The target was a putative restriction endonuclease domain-containing protein: MLMLRLLERSLRPPEEFLVAREMTVTLGLRQRPEPDILIVRRSAFTAKTTSFKPEDVHLAVEVVSDESRERDRTTKPIKYSDAGIRHFWRVEQEDALPVVYTFELEPSVRAYVPTGIHRKRLRTSIGFDVDIDLDLEAAAR

The starting nanobody, numbered sequentially rather than by an antibody scheme, was: QLQLVESGGGLVQAGGSMRLSCAASRNDGIYSVGWHRQAPGKQRELVAKIIAGRIDYADSVKGRFTISRDNTKNTVYLQMNSLKVEDTAVYYCAATFEFEPGLYWGQGTQVTVSS

All structures and binding outcomes described here were computed, and none was measured.

## Mutant 1: L to F at position 103

With L to F at position 103, in CDR3, the nanobody's predicted affinity for the target decreased. Neither parent nor mutant could be placed reliably on the target, so no contact explained the cost of the larger, aromatic side chain.

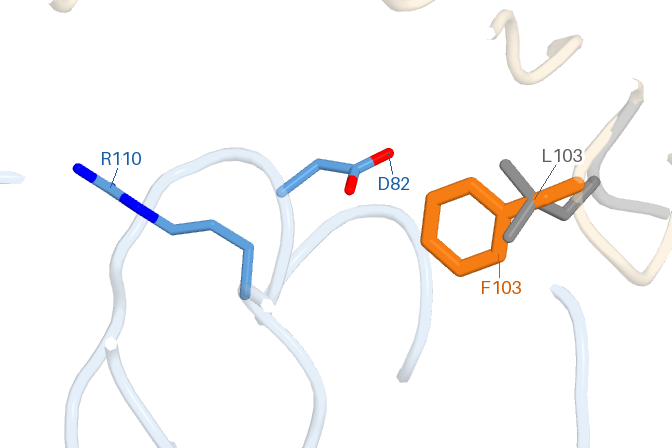
L to F at position 103 near target D82 and R110, with the parent laid onto the mutant's pose (old side chain gray, new one orange, target residues blue). Each close-up shows one of several predicted models, with close polar atoms joined by dashes; a bond that most other predictions lack is treated as absent in the text.

## Mutant 2: I to M at position 51

Under I to M at position 51, in CDR2, modelled affinity moved downward. Methionine is more flexible than the branched isoleucine, but with both poses uncertain the loss could not be traced to the interface.

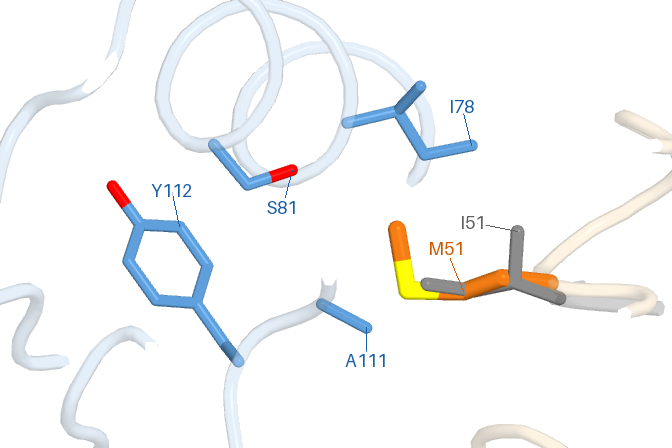
I to M at position 51, with target I78, S81, A111 and Y112.

## Mutant 3: L to D at position 103

With the parent as the baseline, L to D at position 103 lowered predicted affinity. A short acidic side chain replaced a hydrophobic one, and the binding mode remained unresolved.

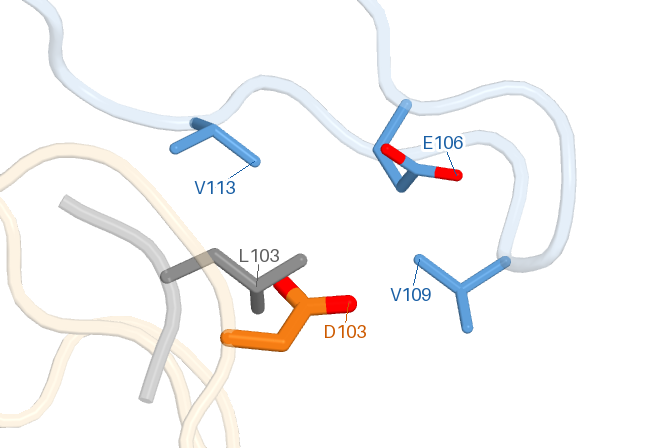
L to D at position 103, with target E106, V109 and V113.

## Mutant 4: L to R at position 103

The computed affinity of the mutant carrying L to R at position 103 decreased, again without a dependable pose. Aromatic, acidic and basic replacements had all fared worse, suggesting a preference for an aliphatic side chain. The starting design remained the parent.

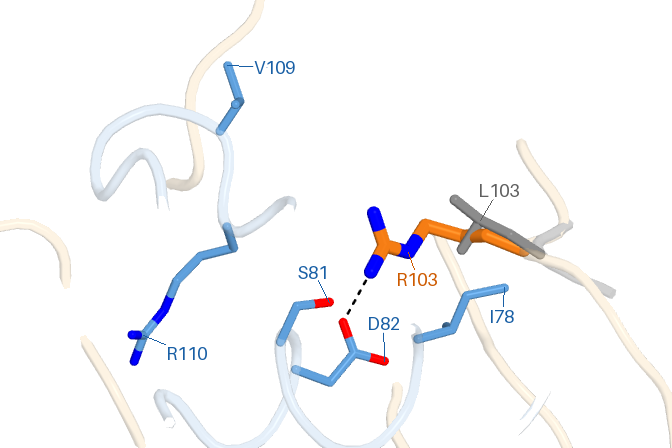
L to R at position 103 near target I78, S81, D82, V109 and R110, with the parent laid onto the mutant's pose.

## Mutant 5: T to I at position 96

Under T to I at position 96, in CDR3, predicted affinity moved sharply upward. A well-defined complex emerged, in which binder I96 packed against V113 and P114 on a target strand. Both side chains are β-branched, so exchanging a hydroxyl for hydrocarbon probably suited this nonpolar surface while preserving the branching. This mutant became the parent.

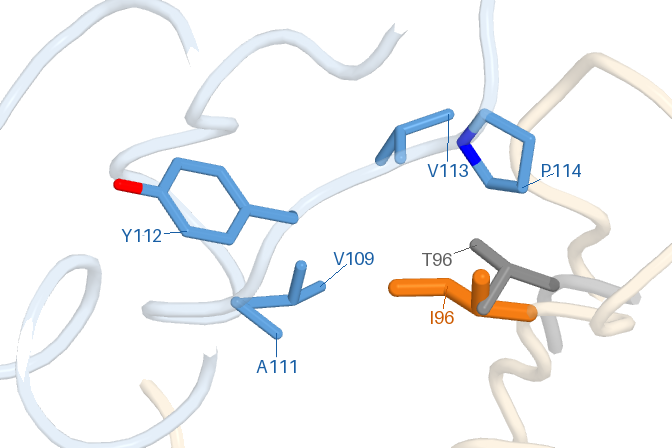
T to I at position 96, with target V109, A111, Y112, V113 and P114.

## Mutant 6: F to Q at position 99

Relative to the parent, F to Q at position 99 kept predicted affinity at baseline. In CDR3, F99 had rested against target Y101, whereas glutamine only grazed target I117. Binder P101 and W105 also lost their packing against target T115 and V109, respectively. These contacts appeared dispensable, but the mutation was not retained.

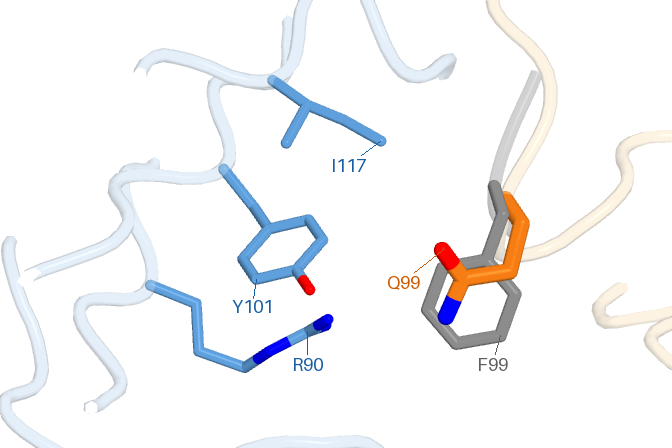
F to Q at position 99, with target R90, Y101 and I117.

## Mutant 7: I to Q at position 96

With I to Q at position 96, expected affinity decreased greatly. The parent's isoleucine had packed against target V113 and P114, while the mutant had no reliable pose. Like threonine, glutamine was probably too polar for this patch.

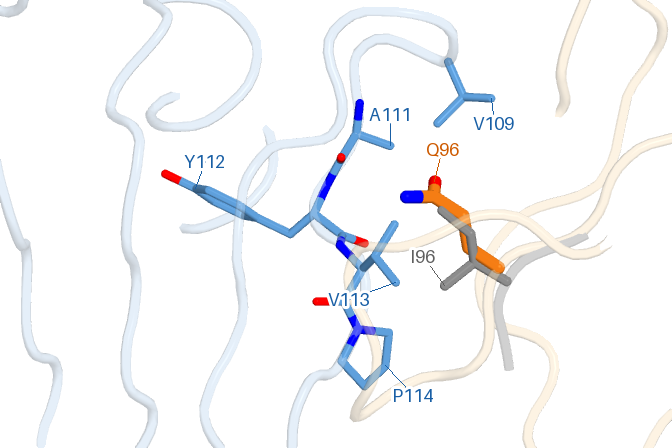
I to Q at position 96 near target V109 and A111 to P114, with the mutant laid onto the parent's pose.

## Mutant 8: S to V at position 32

Under S to V at position 32, in CDR1, modelled affinity moved upward. Serine had made no consistent target contact, whereas valine lightly touched target V109 and A111. Binder I96 gained packing against target V109 and lost it against P114, while binder H36 and A52 stopped packing against target V109 and T74, respectively. A better nonpolar fit around the strand may have outweighed those losses. The mutation was carried forward.

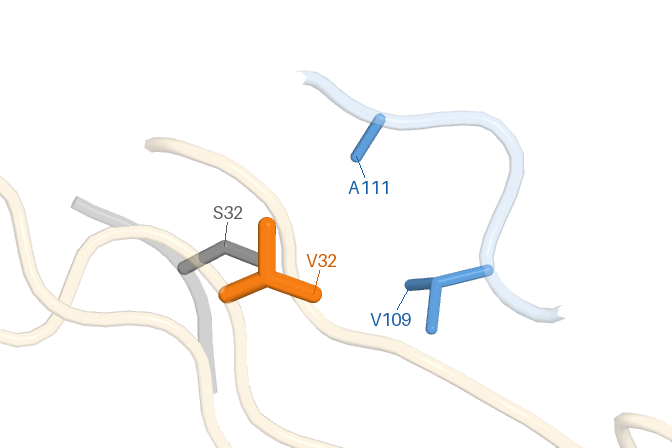
S to V at position 32, with target V109 and A111.

## Mutant 9: E to T at position 98

Against the new parent, E to T at position 98 left computed affinity about level. This CDR3 glutamate had brushed target F103 and P114, and threonine kept only the faint contact with P114. Packing between binder F99 and target Y101 was again lost without evident cost. The parent was kept.

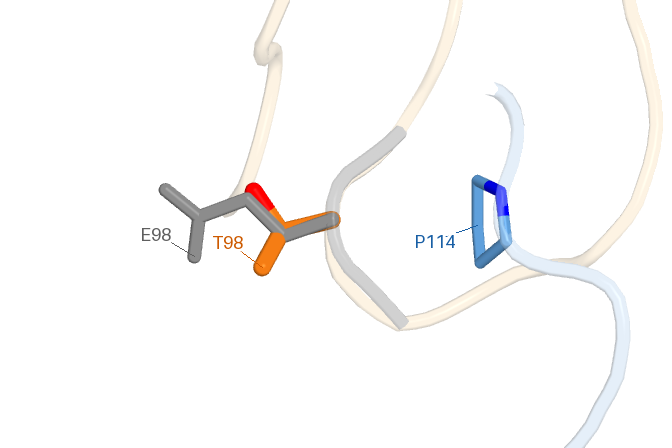
E to T at position 98, with target P114.

## Mutant 10: E to G at position 100

The predicted affinity of the mutant carrying E to G at position 100 decreased. Both residues made only marginal contact with target P114, so the contacts did not explain the decline. Glycine may have made CDR3 too flexible.

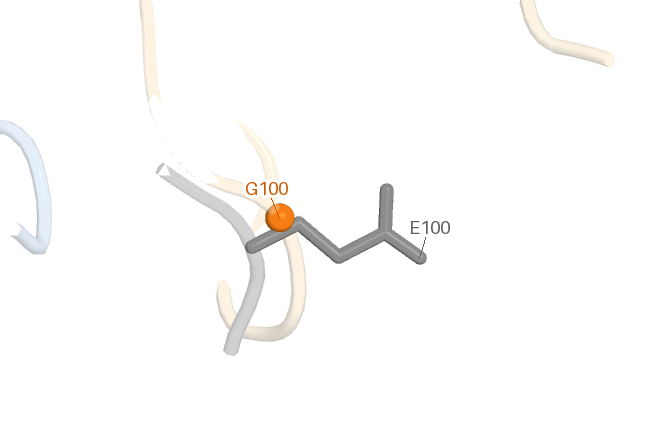
E to G at position 100, with no target residue close enough to be drawn.

## Mutant 11: I to L at position 96

Under I to L at position 96, expected affinity moved steeply downward. Isoleucine had packed against target V109 and V113, but the leucine mutant could not be positioned with confidence. Because the two are isomers, hydrophobicity alone seemed insufficient, and the site probably also required branching close to the backbone.

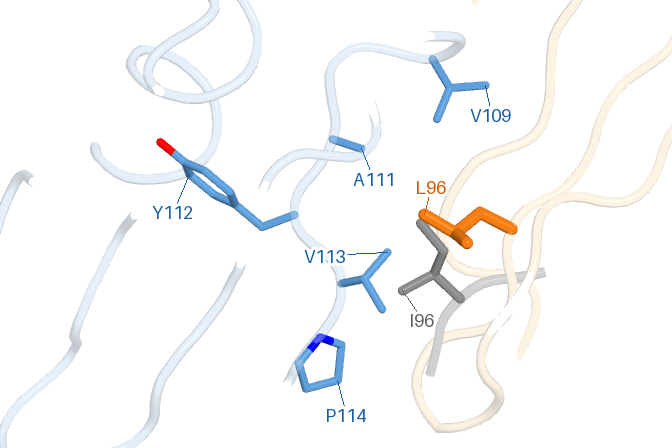
I to L at position 96, with target V109, A111, Y112, V113 and P114.

## Mutant 12: K to D at position 49

Compared with the parent, K to D at position 49, in CDR2, greatly lowered predicted affinity. Lysine had formed hydrogen bonds to the backbone of target V109 and R110, and its replacement left the pose uncertain. Aspartate is shorter and cannot donate hydrogen bonds to backbone carbonyls from its carboxylate, so the mutation probably removed an anchor.

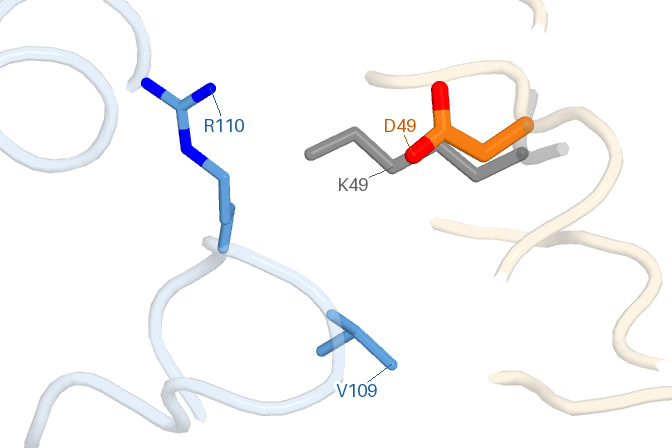
K to D at position 49, with target V109 and R110.

## Mutant 13: G to N at position 102

With G to N at position 102, modelled affinity decreased sharply. Glycine had skimmed target V113 and P114, and asparagine reached only V113, while binder K49 gained a salt bridge to target D82. These changes hardly accounted for so large a loss. CDR3 may have depended on the small size or backbone freedom of glycine.

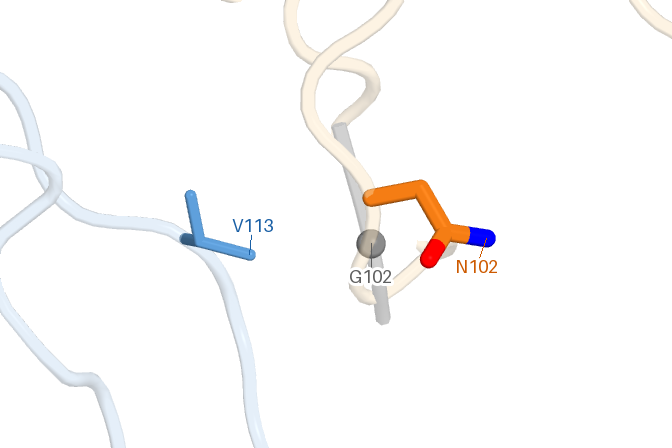
G to N at position 102, with target V113.

## Mutant 14: R to V at position 54

Under R to V at position 54, in CDR2, computed affinity moved downward. The arginine's salt bridge to D82, on a target helix, gave way to valine packing against target I78. Binder V32 gained packing against target A111, and binder K49 paired with D82 but also came near the like-charged target R110. The new contacts apparently failed to offset the lost salt bridge and possible repulsion.

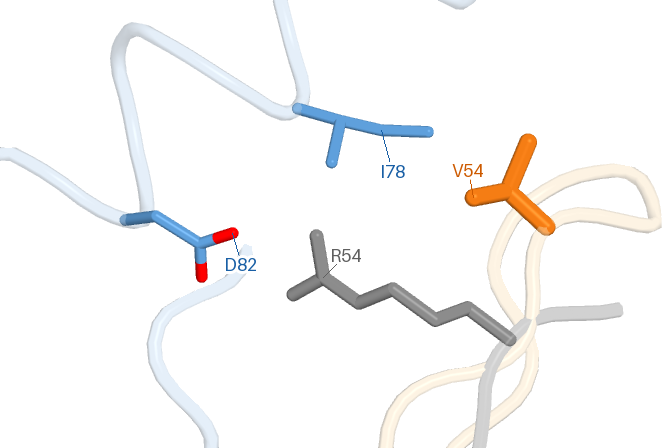
R to V at position 54, with target I78 and D82.

## Mutant 15: F to L at position 97

With the parent as the baseline, F to L at position 97 raised predicted affinity. Either side chain made only glancing contact with target P114, leaving the gain unexplained at the interface. The smaller leucine may have let CDR3 settle more favorably beside its I96. This mutant became the parent.

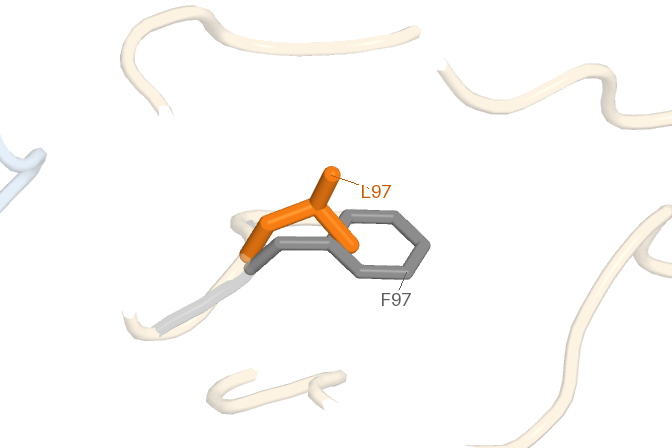
F to L at position 97, with no target residue close enough to be drawn.

## Mutant 16: I to V at position 51

The expected affinity of the mutant carrying I to V at position 51 decreased greatly. Valine still packed against target I78, as isoleucine had, but binder H36 lost its hydrogen bond to the backbone of target S108. The shorter side chain may have shifted how the nanobody sat on the target, and the mutation was not retained.

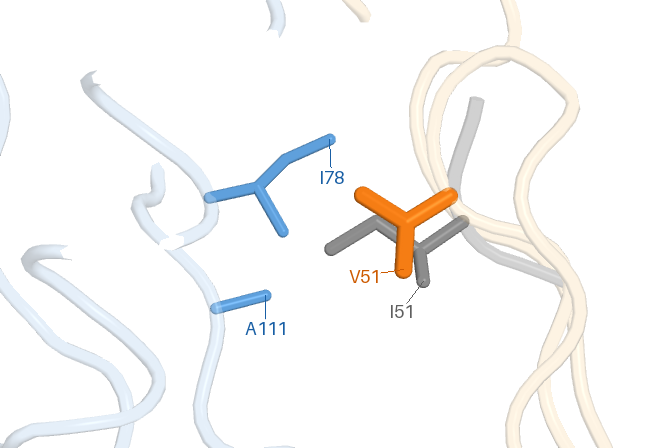
I to V at position 51, with target I78 and A111.

## Preferences of the target

The best design combined T to I at position 96, S to V at position 32 and F to L at position 97. It had a confidently modelled interface and far higher predicted affinity than the start.

Its sequence was: QLQLVESGGGLVQAGGSMRLSCAASRNDGIYVVGWHRQAPGKQRELVAKIIAGRIDYADSVKGRFTISRDNTKNTVYLQMNSLKVEDTAVYYCAAILEFEPGLYWGQGTQVTVSS

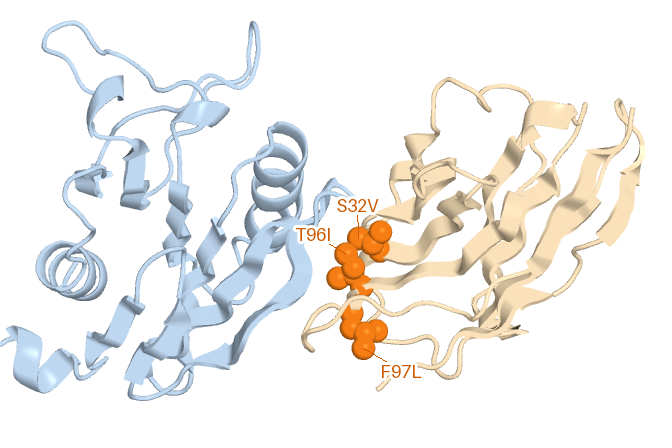
The whole final complex, with the target pale blue, the binder pale orange and the side chains that differ from the start as orange spheres.

The predictions favored a binder that engaged both the target strand from R110 to P114, with the adjoining loop, and the helical residues I78 and D82. Along the strand and loop, they favored a nonpolar, β-branched isoleucine at binder position 96 against target V109 and V113, a valine at 32, and a leucine at 103, which packed against target E106 and V109. Binder K49 and H36 supplied hydrogen bonds to the target backbone, although H36 was never itself varied. At the helix, they favored isoleucine at binder position 51 against I78 and a basic arginine at 54 opposite D82. Binder D56 lay near the like-charged D82, a possible liability that went untested.

Within CDR3, leucine was preferred to phenylalanine at 97, while 98 and 99 tolerated the polar replacements tried. The changes to avoid, by these predictions, were polar or differently branched residues at 96, charge reversal at 49, a shorter or unbranched side chain at 51, loss of the charge at 54, aromatic or charged residues at 103, and introducing glycine at 100 or replacing it at 102.